# Minibinder mutations against TsaE

The target is the tRNA threonylcarbamoyladenosine biosynthesis protein TsaE from Alphaproteobacteria.

Target sequence: MMLENLAATEALAARLAALARPGDAILLSGELGAGKSAFARAFLRAAAGDPALEVPSPTFTLVQSYALPGGGQVHHLDLYRLGDASELAELGFEELAQDIMLIEWPERMDETPPGALRLQLSILDDDRREARLDGWEGRL

Starting binder sequence: MSNTERELELVEELAEILKNAKSEEEAYALAEAYVYANVEESEDSYMDKDEVIEGSLYVWDKKYN

All structures and binding changes described here are computed predictions, unconfirmed by measurement.

Mutant 1. The starting binder receives histidine in place of Glu7, aspartate in place of Glu51 and glutamine in place of Glu54. Its predicted grip tightens, and it becomes the incumbent, the design on which further mutations are made. Gln54 keeps a hydrogen bond to target Thr59 while removing a negative charge beside target Asp78 and Glu104, which plausibly relieves repulsion. Asp51 retains only the bond to target Ser37, and position 7 has no steady contact before or after.

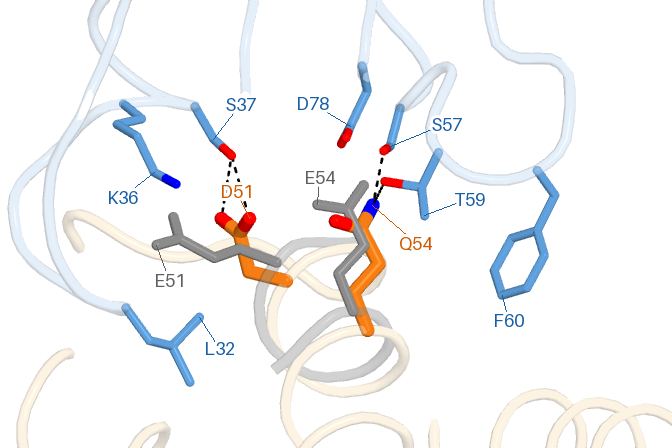
Binder Gln54 and Asp51 near target Ser37, Thr59 and Asp78, with old side chains gray, new ones orange and target residues blue. Throughout, dashed lines are the polar contacts of just the one model drawn; only those that persist from model to model count as bonds in the text.

Mutant 2. The variant with lysine in place of Val11, histidine in place of Tyr46 and glutamate in place of Asp51 is predicted to bind worse and is dropped. In the incumbent, Val11 rests against target Leu32, and the loop residue Tyr46 hydrogen-bonds to the target backbone at Asn5, Leu6 and Asp127. Disturbing either could be costly, but the mutant cannot be placed reliably enough to tell.

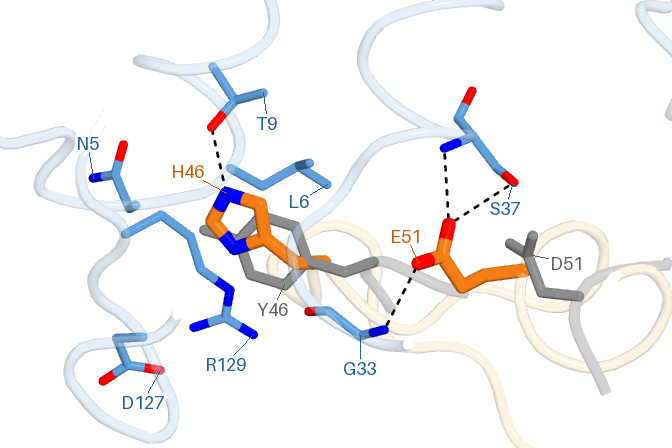
Binder His46 and Glu51, shown with target Asn5, Leu6, Ser37 and Arg129.

Mutant 3. Swapped into the incumbent, phenylalanine in place of Glu24, glutamate in place of Asp51 and aspartate in place of Gly55 greatly boost predicted binding, and all are kept. The binder shifts on the target. On helix 2, Phe24 trades a salt bridge with target Arg81 for packing against target Thr59, Phe60, Tyr80 and Arg81. On helix 3, Glu51 hydrogen-bonds to the target backbone from Gly33 through Ser37, and Asp55 adds a bond at Gly33. Backbone amides in such glycine-rich loops often cradle anions, which may explain the fit, though no mutation can be credited alone.

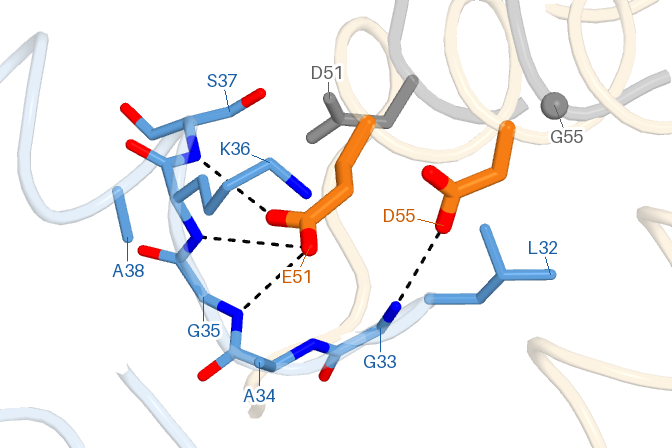
Binder Glu51 and Asp55 beside the target stretch from Leu32 to Ala38.

Mutant 4. The binder is altered by glutamine in place of Phe24, arginine in place of Tyr46 and glutamate in place of Asp61. Its modelled grip loosens sharply, so the incumbent stays. Gln24 loses touch with target Thr59 and Phe60, while Arg46 brings a probably unwelcome positive charge close to target Arg129. Glu61 leaves target Tyr80 for a salt bridge with target Arg108.

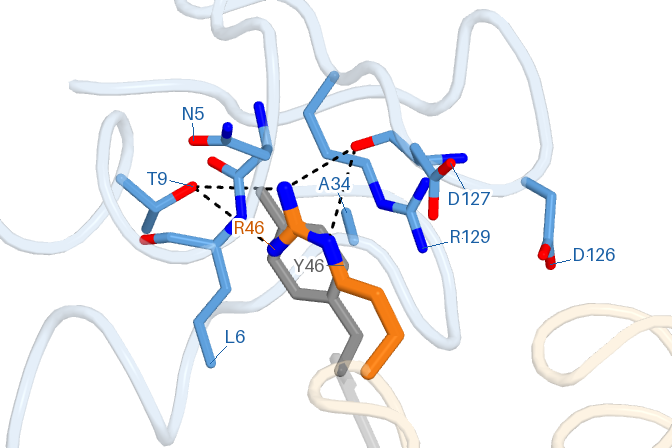
Binder Arg46 among target Asn5, Leu6, Thr9 and Arg129.

Mutant 5. The variant with phenylalanine in place of Leu8, asparagine in place of Glu25 and arginine in place of Tyr28 is expected to bind far worse and is discarded. Phe8 adds contact with target Ile123, and Arg28 bonds to the backbone of target Ser57. However, binder positions 25 and 28 both stop covering target Phe60, and exposing that hydrophobic ring may outweigh the gains.

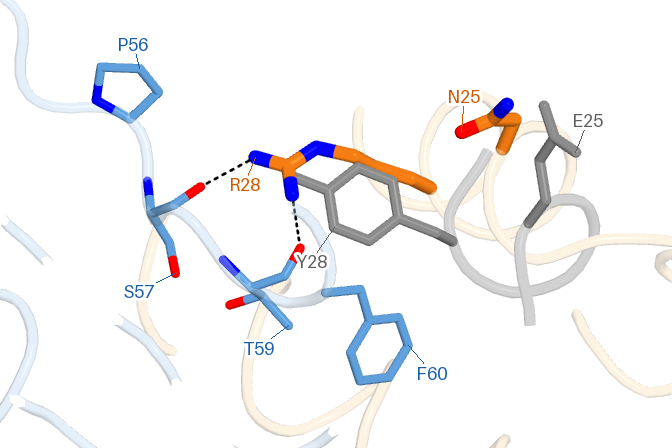
Binder Arg28 and Asn25, shown with target Ser57, Thr59 and Phe60.

Mutant 6. Introduced together, glutamate in place of Ser45, phenylalanine in place of Tyr46 and leucine in place of Asp55 severely impair predicted binding and are not kept. Lacking a hydroxyl, Phe46 loses the hydrogen bonds to target Asn5, Leu6 and Thr9. Leu55 still meets target Leu32 but gives up the bond to target Gly33, and position 45 remains peripheral. Nonpolar contact seems a poor substitute for these bonds.

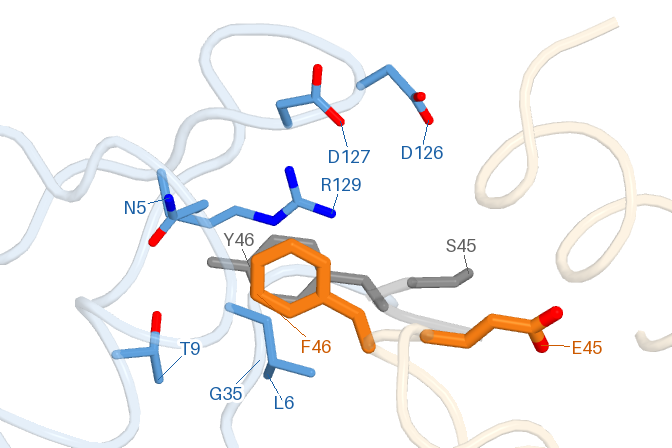
Binder Phe46 and Glu45 near target Asn5, Leu6, Thr9 and Arg129.

Mutant 7. The binder takes phenylalanine in place of Thr4, glutamine in place of Phe24 and phenylalanine in place of Tyr58. Its computed grip loosens, and the incumbent stands. Phe4 keeps its backbone bond to target Asp126 but cannot make threonine's side-chain bond, and Gln24 only grazes target Tyr80 and Arg81. Phe58 has the same packing partners as tyrosine, so the other two mutations are likelier causes.

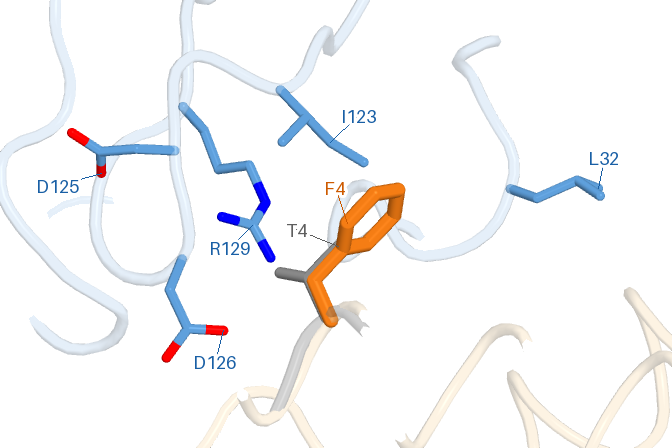
Binder Phe4 beside target Leu32, Ile123 and Asp126.

Mutant 8. The variant with phenylalanine in place of Tyr46, arginine in place of Glu51 and glutamate in place of Asp55 is predicted to bind far worse and is set aside. No dependable bound structure emerges. Arginine is presumably ill suited to the target backbone that holds Glu51, although the missing hydroxyl at binder position 46 and the longer acid at 55 may contribute.

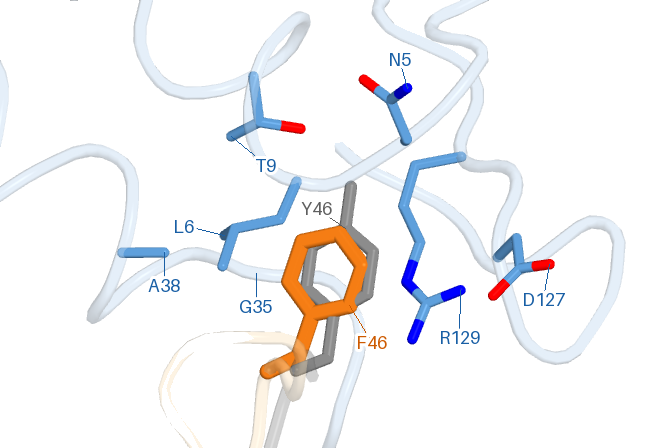
Binder Phe46, shown with target Leu6, Thr9, Gly35 and Arg129.

Mutant 9. Swapped into the incumbent, arginine in place of Glu25 and glutamine in place of Glu43 leave predicted binding about the same and are not adopted. Arg25 lies against target Phe60 as glutamate does, suggesting that a long side chain matters more there than its charge. Gln43 gives up only a glancing contact with target Leu6.

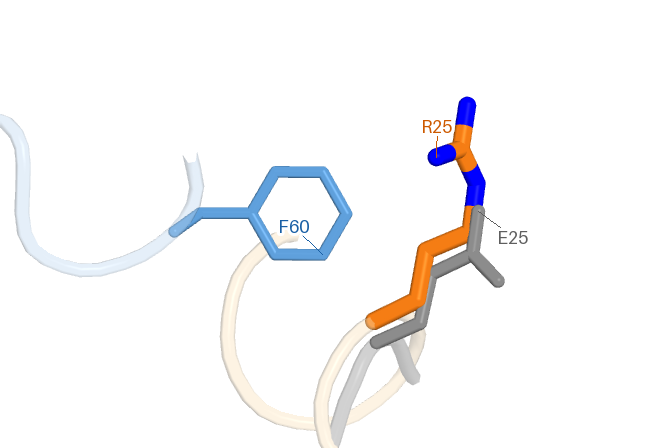
Binder Arg25 next to target Phe60.

Mutant 10. The binder is altered by threonine in place of Ser2 and glutamate in place of Ala37. Its modelled grip tightens, making it the incumbent. The mutated residues' own contacts do not explain this: Thr2 touches target Asp126 just as serine does, and Glu37 has no steady partner. The benefit may be indirect, since binder Tyr58 gains hydrogen bonds to target Asp78 and Trp105 and contact with target Thr59.

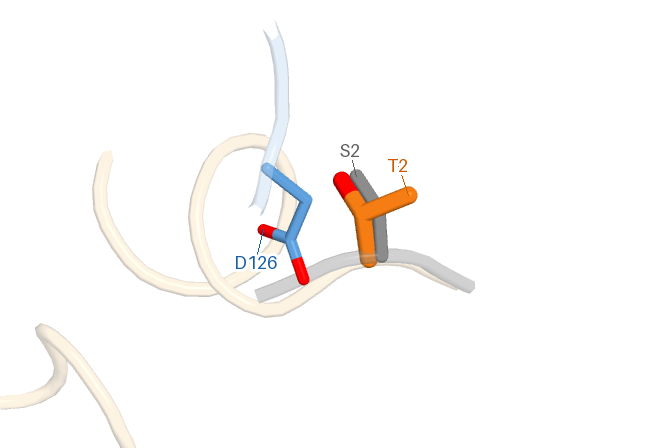
Binder Thr2 next to target Asp126.

Mutant 11. The variant with asparagine in place of Asp50 and arginine in place of Glu51 is expected to bind far worse and is dropped. Its placement on the target is uncertain. The mutations remove two neighbouring acids, one paired with target Arg41 and the other bonded along target Gly33 to Ser37. As in mutant 8, charge reversal at binder position 51 is a likely but unisolated cause.

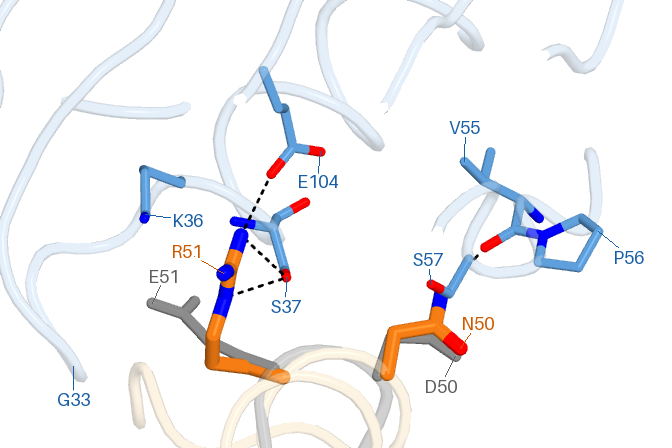
Binder Arg51 and Asn50, shown with target Gly33, Lys36, Ser37 and Ser57.

Mutant 12. Introduced together, asparagine in place of Asp44, tyrosine in place of Asp48 and leucine in place of Val59 strongly impair computed binding, leaving the incumbent unchanged. Tyr48 lies across target Ser37, Ala38 and Arg41, while Asn44 and Leu59 make little or no contact. Binder positions 48 and 50 lose their salt bridges to target Arg41, and binder Glu51 loses its bond to target Gly33. A new bridge from binder Glu41 to that arginine apparently does not compensate.

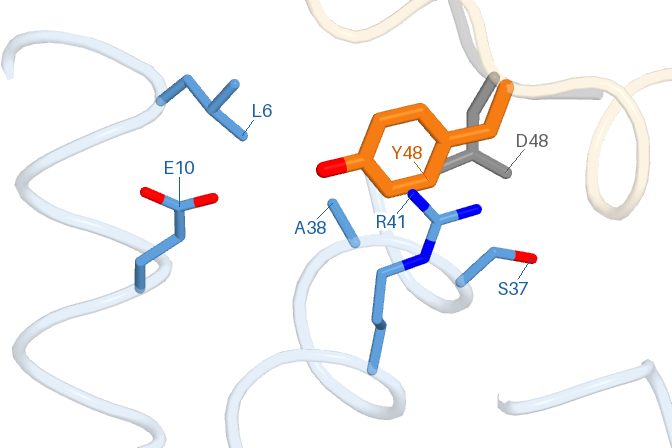
Binder Tyr48 beside target Ser37, Ala38 and Arg41.

Mutant 13. The binder takes lysine in place of His7, glutamate in place of Gln54 and alanine in place of Asp55. Its predicted grip becomes much looser, so the incumbent stays. Binder His7 and Asp55 by now both hydrogen-bond to the backbone of target Gly33, and neither replacement does. Glu54 forfeits bonds to target Ser37, Asp78 and Glu104 and returns a negative charge beside Asp78, consistent with the repulsion suspected in mutant 1.

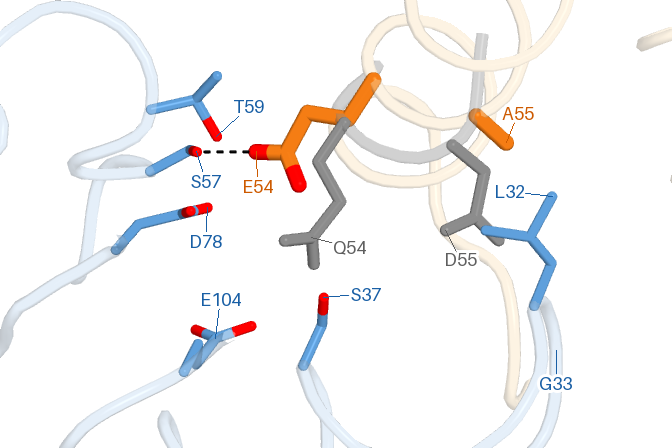
Binder Glu54 and Ala55 near target Leu32, Gly33, Asp78 and Glu104.

Mutant 14. The variant with glutamate in place of Tyr46 and threonine in place of Gln54 is predicted to bind worse and is discarded. Glu46 holds none of the tyrosine's contacts. Thr54 bonds to target Ser57 but seems too short to reach target Asp78 and Glu104. Binder Glu51 also loses its bonds to the backbone of target Lys36 and Ser37.

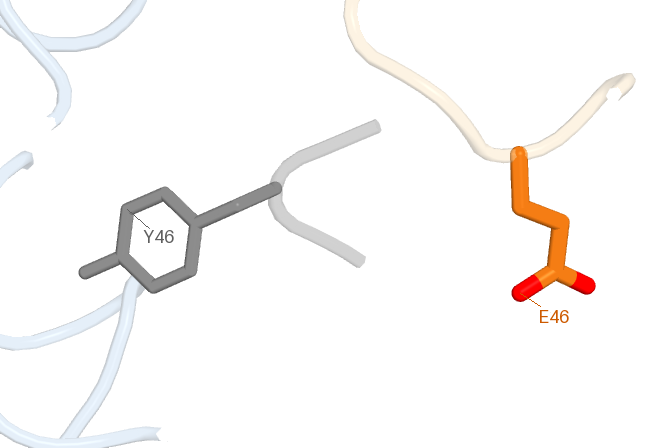
Glutamate in place of binder Tyr46, with the old binder laid onto the new pose.

Mutant 15. Swapped into the incumbent, serine in place of Leu57 and glutamate in place of Asp61 greatly impair modelled binding and are not kept. Local contacts hardly explain so large a loss, as Leu57 only brushes target Thr59 and Glu61 still bonds to target Tyr80. Helix 3 may sit less well, since binder Gln54 parts from target Glu104 and binder Tyr58 loses packing against target Thr59.

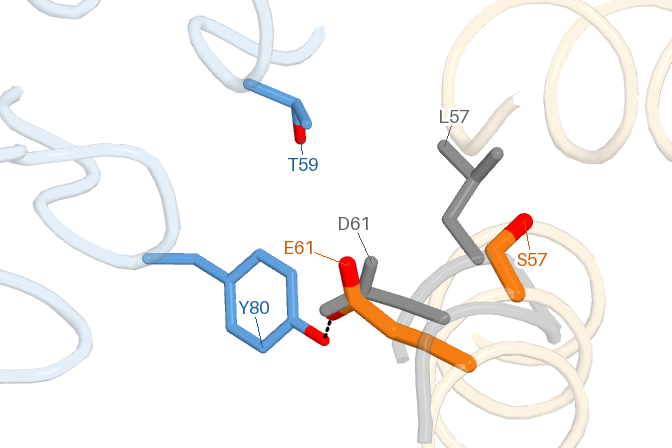
Binder Glu61 and Ser57, shown with target Thr59 and Tyr80.

Mutant 16. The binder is altered by lysine in place of Asn3 and glutamine in place of Tyr46. Its computed grip loosens greatly, and the incumbent stands. Lys3 gains a salt bridge to target Asp127. Gln46 still bonds to target Asn5 and Thr9, but no longer packs against them or target Gly35. Contacts from binder Thr2, Thr4 and His7 also lapse. Read alongside mutant 6, this suggests that position 46 needs both ring and hydroxyl.

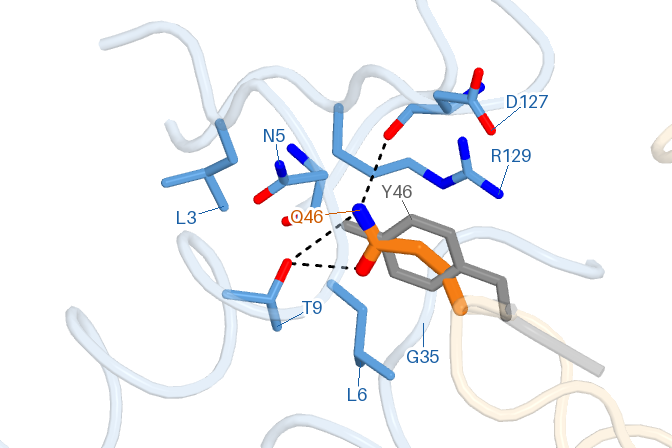
Binder Gln46 among target Asn5, Leu6, Thr9 and Asp127.

Mutant 17. The variant with glutamate in place of Asp50 is predicted to bind better and becomes the incumbent. This lone mutation exchanges a salt bridge with target Arg41 for packing against target Pro56 and a hydrogen bond to the backbone of target Ser57. The charge is unchanged, so the gain probably comes from the extra methylene reaching that target loop.

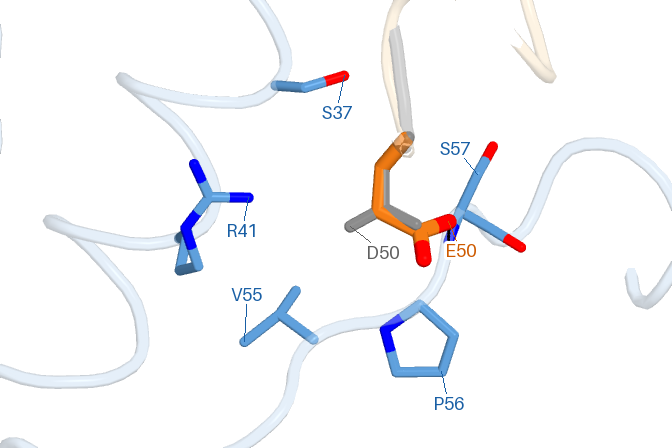
Binder Glu50 near target Arg41, Pro56 and Ser57.

Mutant 18. Introduced together, serine in place of Glu51 and arginine in place of Tyr58 severely impair predicted binding and are dropped. Short, neutral Ser51 scarcely reaches target Ser37 and loses the whole run of backbone bonds. Arg58 still lies against target Tyr80 and Trp105, but lacks the tyrosine's hydrogen bonds and sits near the like charge of target Lys36. Both changes plausibly contribute.

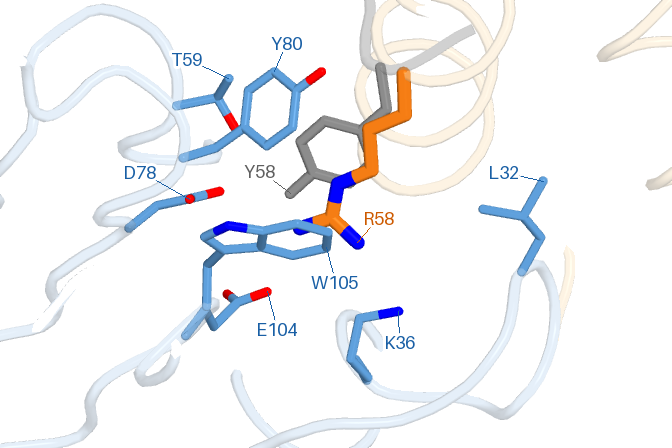
Binder Arg58 among target Lys36, Asp78, Tyr80 and Trp105.

Mutant 19. The binder takes tryptophan in place of Tyr58. Its modelled grip loosens, so the incumbent stays. Trp58 nestles against target Leu32, Tyr80 and Trp105 but makes none of the tyrosine's hydrogen bonds to target Thr59, Asp78 and Trp105. With no other mutation involved, this suggests that a larger ring cannot replace a well-placed hydroxyl.

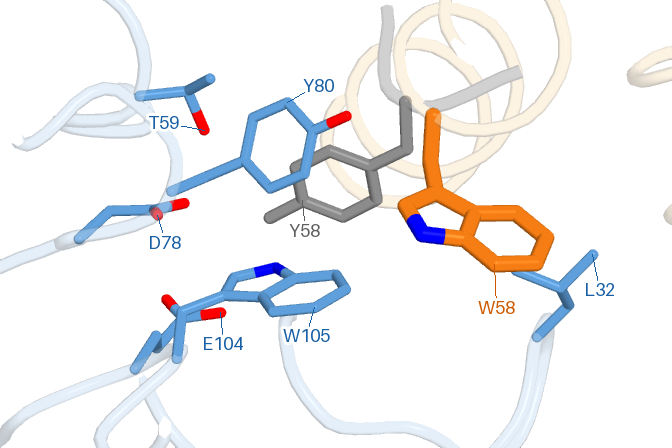
Binder Trp58 among target Thr59, Asp78, Tyr80 and Trp105.

The best design overall is mutant 17, predicted to bind far better than the starting binder. It differs from the start by Thr2, His7, Phe24, Glu37, Glu50, Gln54 and Asp55.

Final binder sequence: MTNTERHLELVEELAEILKNAKSFEEAYALAEAYVYENVEESEDSYMDKEEVIQDSLYVWDKKYN

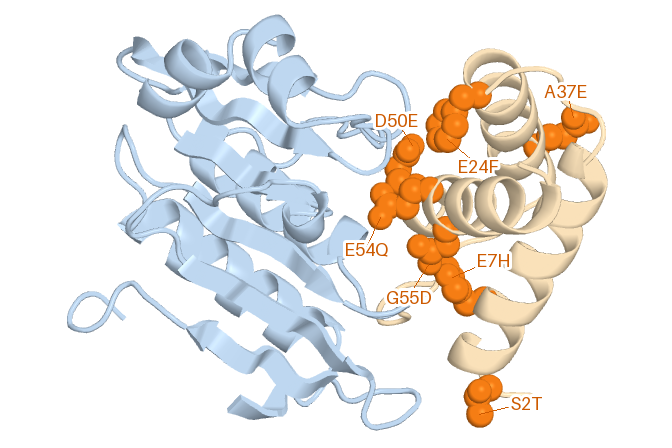
The final complex, with the target pale blue, the binder pale orange and side chains that differ from the start as orange spheres.

The predictions favor a binder that presents acids to the target backbone from Gly33 to Ser37. Binder Glu51 spans this stretch, supported at target Gly33 by binder Asp55 and His7. Nearby on the binder, they favor glutamate at 50 to reach target Pro56 and Ser57, aspartate at 48 to pair with target Arg41, and neutral glutamine at 54 beside target Asp78 and Glu104.

Around this polar centre, the predictions favor aromatic side chains. Binder Phe24 and Tyr28 cover target Phe60, while binder Tyr46 and Tyr58 combine packing with hydrogen bonds, the former at target Asn5 and Thr9 and the latter around target Asp78 and Trp105. At the edges, binder Thr4 and Asp61 supply short polar links to target Asp126 and Tyr80, respectively.

The binder changes to avoid, by the same predictions, are arginine or serine at 51, an acid at 54, nonpolar residues at 55, glutamine at 24, glutamate at 61 and replacement of Tyr46 or Tyr58. Only the preferences for glutamate over aspartate at 50 and tyrosine over tryptophan at 58 rest on single mutations; the others are inferred from mutations made together.